How do you hold on to a surface that is mostly hydrocarbon, yet dotted with charges and backbone groups that need polar partners? That is the problem posed by this site on the peptidase M13 N-terminal domain-containing protein of Rotaria socialis.

Here is the target: MFTSRLGALAVFGIRTRFDENDPTIKRLELYPAGLSMEVTDYGEDDPISTARRAAFQIYIIEIMKLLAKDAGITDINVEDRAFTVANDVFTIEKFLADSLRRNPTTNVPRTTNLQEISAQFFFEFDRLISHELDDPEAISVLTPIYLTNNMYFTDAFELVTDLEKYTYNCLS

And here is our starting minibinder, 69 residues long: DFKDMTLEELGEFIIGDENEKFLLGKIFGFFKLPFGKDDDDDDDELVEKMDAAYERLKERLKKRREKRK

Folding the sequences together gives this model.
């Protein structure tokens, strides 16, 4: 499987919504999604947020250990690598949460198209979205779509492209 | 004490039903081969094993969600 594709789909959501000016028209909308916790859970110092962050990291560690065991991986470094993945996933989610705190989502989406955002975010949205649709010919790269929270996508896809280019967290 | 909780109990504490796919996507999409080597030859079998393990985990967590309904 193309790892950057699955990871890219983990930082935003895809849905349809009716056009505000013509309710007979349905358009795709790309919107911020992918946080496991509330935006404030990633950085606030209250006891509940602190407990959720701890539980979140343990959950990821246990998922990684379960995957390794189920895959028959017996490397003695499994726990250390699971810990690294947990820290890296938390770092990714905190980065996205911080972007949402700086850039609250509004009710007014940007109207654009796959060609335009692929050029803007330096990522092949046309291929990615095509693969996710049951009918890859259902949308052209010029068909109008909604993009909600442009700055979130800027931040998120800078991160995604860094991770694609280099398997960034495997070297830290 | 979180270390005594099952995977399902931890999931209930942290993550909503619809957000589970995004978490798994980050883990598997960015970090699928954390246990593997960088050499291509060694990674083919590891990739197949990890893909199979990932599919089994998805089914386990899907079954948990259906049980709660």
């Amino acid at each position: 499987m193309f790892t950057s594709r699955l990871g890219a789909l983990a930082v935003f959501g895809i849905r349809t919504r009716f056009d505000e000016n013509d309710p007979t028209i349905k358009r795709l909308e790309l919107y911020p999604a992918g946080l496991s916790m509330e935006v404030t859970d990633y950085g606030e110092d209250d006891p509940i947020s602190t407990a959720r962050r701890a539980a979140f990291q343990i959950y990821i560690i246990e998922i990684m250990k379960l995957l390794a065991k189920d895959a028959g991986i017996t490397d003695i470094n499994v726990e250390d690598r699971a810990f690294t993945v947990a820290n890296d996933v938390f770092t990714i989610e905190k980065f996205l949460a911080d972007s949402l705190r700086r850039n609250p989502t509004t009710n007014v989406p940007r109207t654009t198209n796959l060609q335009e955002i692929s050029a803007q975010f330096f990522f092949e949205f046309d291929r990615l979205i095509s693969h996710e649709l049951d009918d890859p010919e259902a949308i052209s790269v010029l068909t109008p779509i909604y993009l909600t929270n442009n700055m979130y996508f800027t931040d998120a896809f800078e991160l995604v492209t860094d991770l694609e280019k280099y398997t960034y967290n495997c070297l830290s | 004490d979180f270390k005594d909780m099952t995977l399902e109990e931890l999931g209930e504490f942290i993550i909503g039903d619809e957000n589970e796919k995004f978490l798994l996507g980050k883990i598997f999409g960015f970090f699928k081969l954390p246990f593997g080597k960088d050499d291509d030859d060694d990674d083919d079998e590891l990739v197949e094993k990890m893909d199979a393990a990932y599919e089994r985990l998805k089914e386990r967590l899907k079954k948990r969600r259906e049980k709660r309904k």

The binder has three helices, and the second lays leucine, isoleucine and phenylalanine side chains across the target's helices. Each candidate makes a swap in the best design so far, which we call the baseline. All the structures and binding outcomes come from a prediction model, not from experiment.

## Candidate 1: Phe2Pro

Phe2Pro leaves predicted affinity about the same. In the binder's opening loop, Phe2 rests against the target's Ala51, Ala54, Ala55 and Ile58. Proline keeps the alanines and loses Ile58, so the aromatic ring appears dispensable. We stay with phenylalanine.

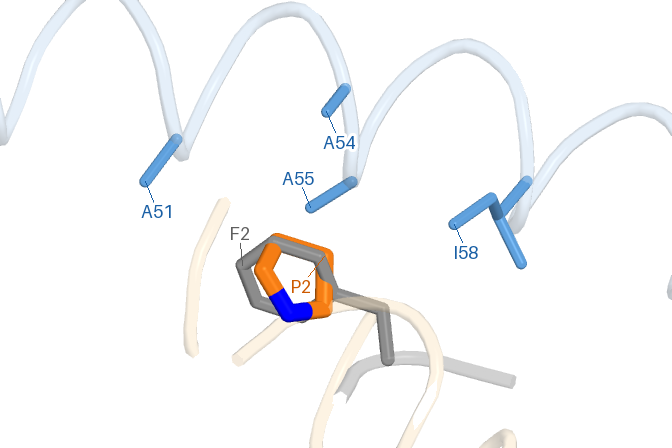
Phe2Pro beside target Ala51, Ala54, Ala55 and Ile58, with the old side chain gray, the new one orange and the target's residues blue. Each close-up shows one of several predicted models, with close polar atoms joined by dashes; some don't hold up in repeat predictions, and the text doesn't count them.

## Candidate 2: Ala53Lys

With Ala53Lys, the binder is predicted to bind more weakly. Ala53, in its third helix, sits against the target's Asp70. You might expect lysine to form a salt bridge there, but the model cannot place this variant reliably. Perhaps the long side chain has no room. Alanine stays.

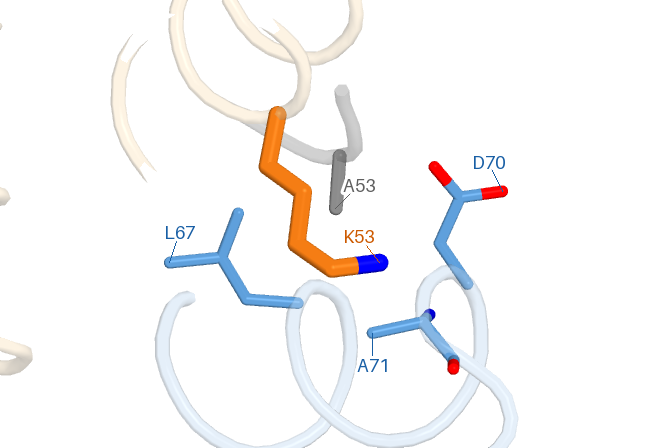
Ala53Lys laid onto the baseline's pose, near target Leu67, Asp70 and Ala71.

## Candidate 3: Phe2Val

Phe2Val is level with the baseline by the score. Of the old ring's partners on the target, valine retains only Ala55. As with proline, shrinking this contact costs little, which suggests that the binder's grip lies elsewhere. The swap is not kept.

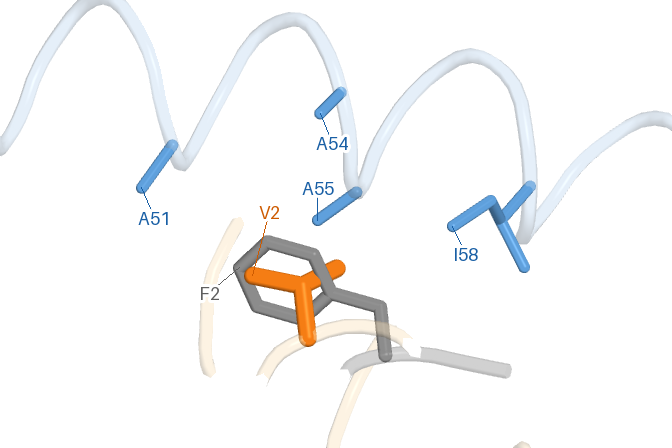
Phe2Val with target Ala51, Ala54, Ala55 and Ile58.

## Candidate 4: Ala53Ile

Ala53Ile is less likely to bind, by the model. Branched hydrocarbon replaces the methyl group facing target Asp70, and again no dependable complex emerges. Lysine and isoleucine differ in charge but both outsize alanine, so crowding is the simplest inference. We retain alanine.

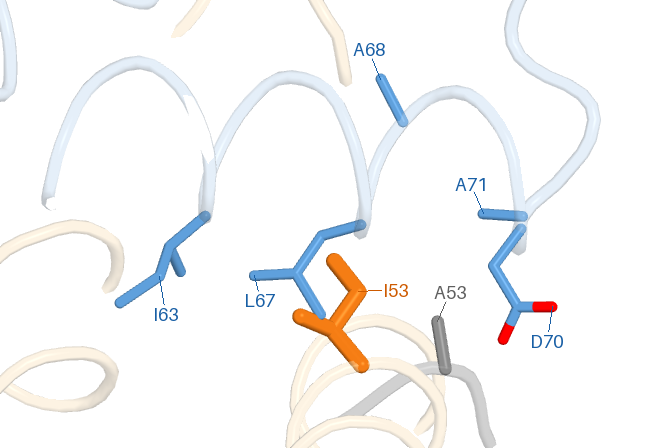
Ala53Ile laid onto the baseline's pose, among target Ile63, Leu67, Ala68, Asp70 and Ala71.

## Candidate 5: Glu20Gln

For Glu20Gln, predicted affinity hardly moves. This residue of the binder's second helix only grazes the target's Tyr59, whether as acid or amide. Its charge seems to matter little, and the baseline stands.

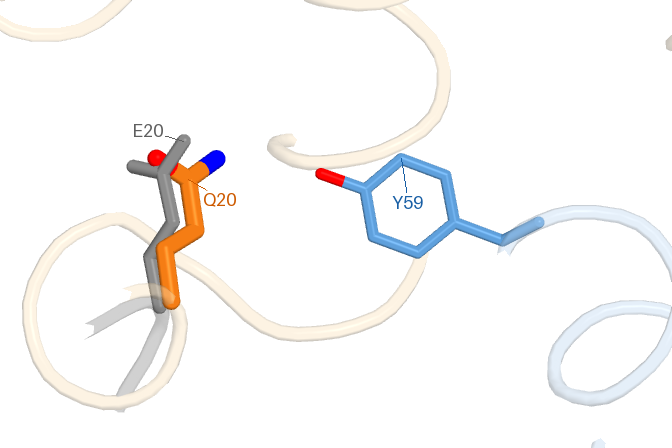
Glu20Gln near target Tyr59.

## Candidate 6: Leu7Asn

Leu7Asn is inferior by the score. Leu7, in the binder's first helix, leans on the target's Tyr59, while the asparagine variant has no trustworthy placement. An amide is costly to bury without hydrogen-bond partners, and that probably suits this nonpolar patch poorly. Leucine remains.

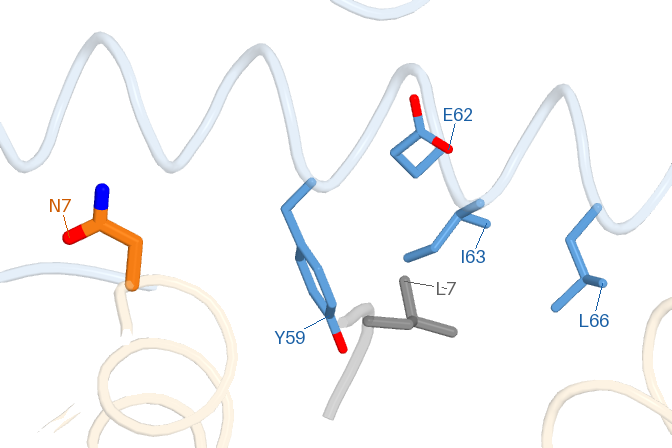
Leu7Asn laid onto the baseline's pose, with target Tyr59, Glu62, Ile63 and Leu66.

## Candidate 7: Asn19Met

Asn19Met is about as likely to bind as the baseline, by the model. From the binder's second helix, Asn19 hydrogen-bonds to the backbone of target Leu35; methionine finds no lasting partner. Other contacts along that helix come and go, so either the bond is worth little or those shifts offset it. We keep asparagine.

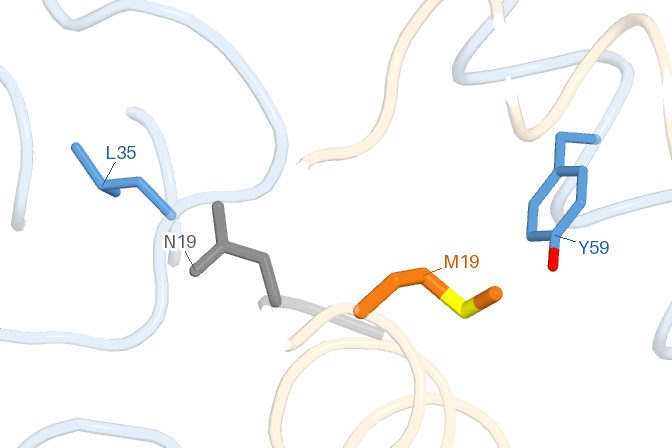
Asn19Met with target Leu35 and Tyr59.

## Candidate 8: Leu57Ala

Predicted affinity is lower for Leu57Ala. Leu57 reaches from the binder's third helix to the target's Leu67, and with alanine the model settles on no convincing arrangement. A methyl group presumably leaves a gap where the leucines met. The swap is dropped.

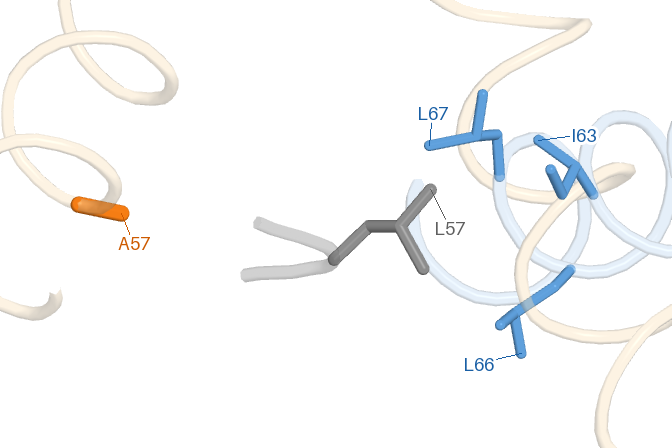
Leu57Ala laid onto the baseline's pose, facing target Ile63, Leu66 and Leu67.

## Candidate 9: Lys26Arg

Lys26Arg is predicted to bind more tightly. In the binder's second helix, Lys26 already forms a salt bridge with target Glu93 and hydrogen-bonds to the backbone of Ala10 and Gly34. Arginine preserves all this, trades packing against the target's Ala10 and Ile92 for Ala8 and Val89, and adds a main-chain hydrogen bond with its Gly7. The broad guanidinium group may serve several acceptors at once better than an amine can. This becomes the baseline.

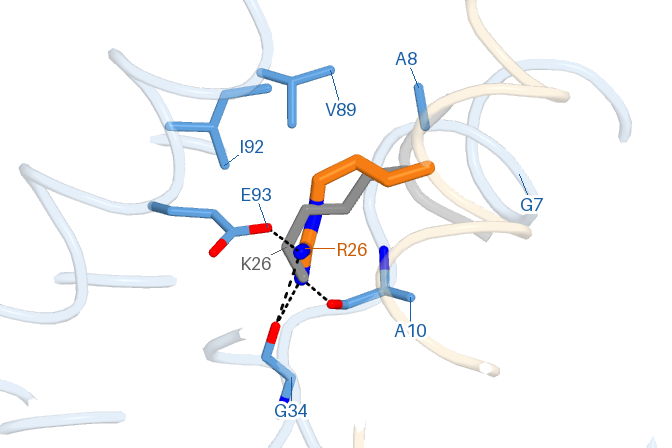
Lys26Arg among target Gly7, Ala8, Ala10, Gly34, Val89, Ile92 and Glu93.

## Candidate 10: Leu61Asn

The model makes Leu61Asn less likely to bind. Leu61, in the binder's third helix, merely brushes target Tyr59, and asparagine makes no persistent contact, so direct interactions explain little. Farther away, binder Phe31 loses the target's Leu67, Ala68 and Ile73. Possibly Leu61 helps hold the binder's own helices in position. We leave it as leucine.

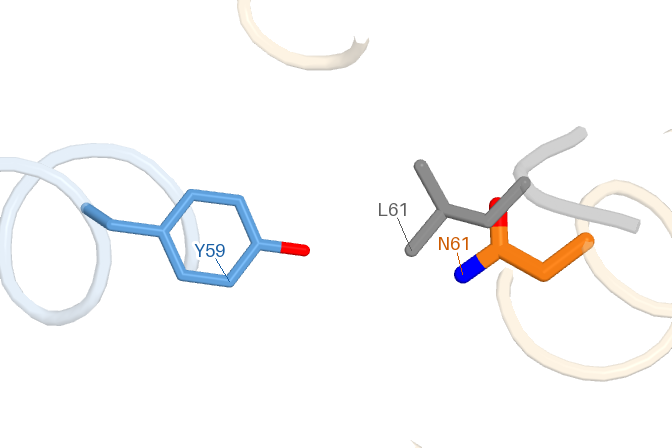
Leu61Asn near target Tyr59.

## Candidate 11: Pro34Arg

By the score, Pro34Arg is superior. Pro34, late in the binder's second helix, lies against target Arg81. Arginine makes a backbone hydrogen bond to that residue, runs along the target's Thr84 and Val85, and forms a salt bridge with its Asp88. Pairing that acid is a plausible source of the gain, though removing proline may also ease the helix. We carry it forward alongside Arg26.

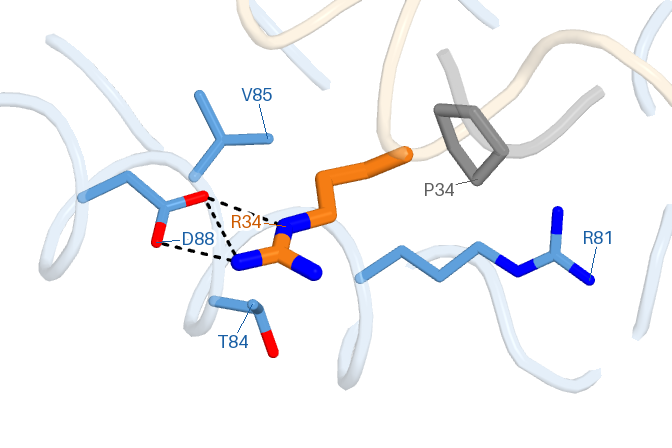
Pro34Arg with target Arg81, Thr84, Val85 and Asp88.

## Candidate 12: Asp43Glu

Asp43Glu brings no real change in predicted affinity. Neither acid, here in the binder's third helix, engages the target consistently, so an extra methylene has little to act on. The baseline is unchanged.

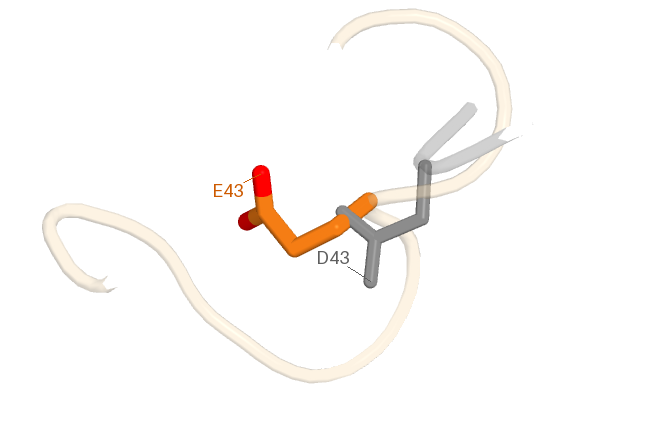
Asp43Glu, with no target residue close enough to be drawn.

## Candidate 13: Leu7Met

Leu7Met is predicted to bind about as tightly as the baseline. By now binder Leu7 touches both Tyr59 and Ile63 of the target, and methionine does likewise. Set beside the asparagine result, this suggests that nonpolar character counts for more than exact shape. Leucine stays.

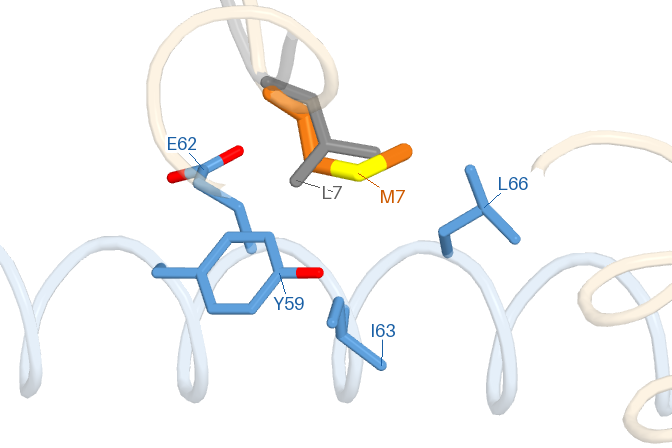
Leu7Met with target Tyr59, Glu62, Ile63 and Leu66.

## Candidate 14: Arg26Phe

Arg26Phe is predicted to bind more weakly. The ring nestles against the target's Ala10, Val89, Ile92 and Glu93, but gives up the salt bridge to Glu93 and the hydrogen bonds to the backbone of Ala10 and Gly34. Packing apparently cannot repay the loss of polar bonds that both lysine and arginine supply. We hold on to arginine.

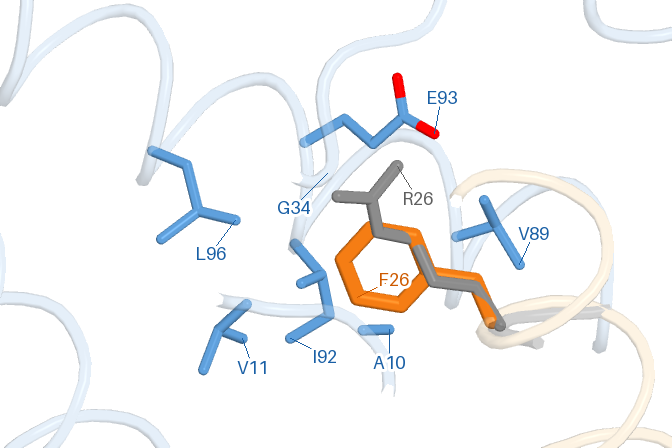
Arg26Phe among target Ala10, Gly34, Val89, Ile92 and Glu93.

## Candidate 15: Gly29Phe

Predicted affinity is higher with Gly29Phe. Gly29, in the binder's second helix, makes only glancing contact with target Arg5. Phenylalanine spreads over the target's Thr3, Leu6 and Gly7, probably covering surface that glycine left open. Replacing a flexible glycine may steady the helix too. This swap is kept.

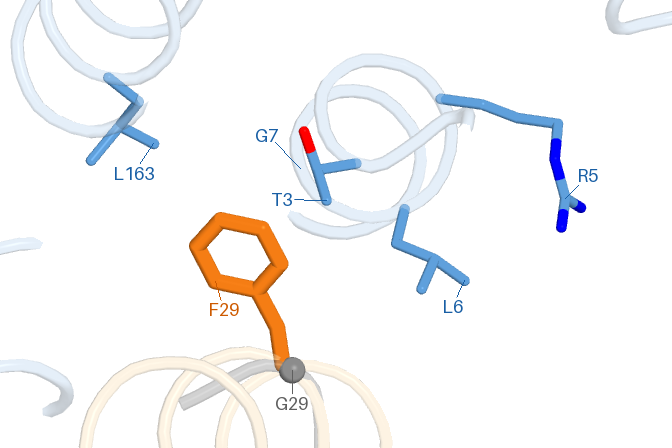
Gly29Phe with target Thr3, Arg5, Leu6, Gly7 and Leu163.

## The resulting design

Our best design is Lys26Arg/Gly29Phe/Pro34Arg. It is far superior to the start by the score, and the model is confident in its interface.

Its sequence is: DFKDMTLEELGEFIIGDENEKFLLGRIFFFFKLRFGKDDDDDDDELVEKMDAAYERLKERLKKRREKRK

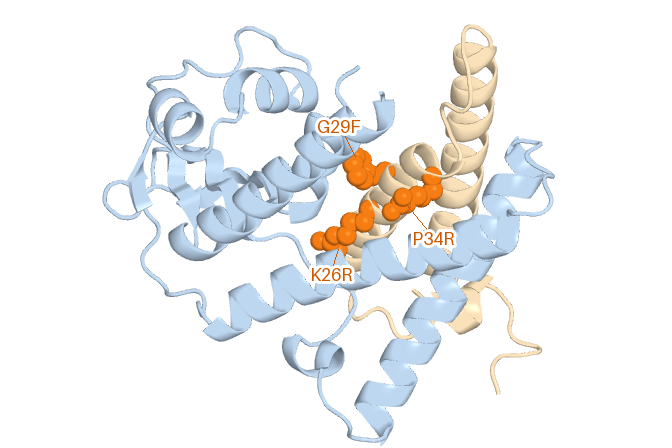
The whole final complex, with the target pale blue, the binder pale orange and the side chains that differ from the start as orange spheres.

So what does this target want? The predictions favor a hydrophobic second helix with precisely placed positive charges. Binder Phe22, Leu23, Ile27, Phe30, Phe31 and Phe35 supply much of the modelled packing, though no swap tests them. Arginine is favored at binder position 26, meeting target Glu93 and nearby backbone, and at 34, meeting target Asp88. At binder position 29, phenylalanine suits the target's first helix.

On the binder's flanking helices, the predictions favor leucine or methionine at 7, leucine at 57 and 61, and little alanine at 53. Positions 2, 19, 20 and 43 tolerate the swaps tried. They argue against bulk at 53, trimming 57, a polar amide at 7 or 61, and exchanging the charge and hydrogen bonds at 26 for an aromatic ring.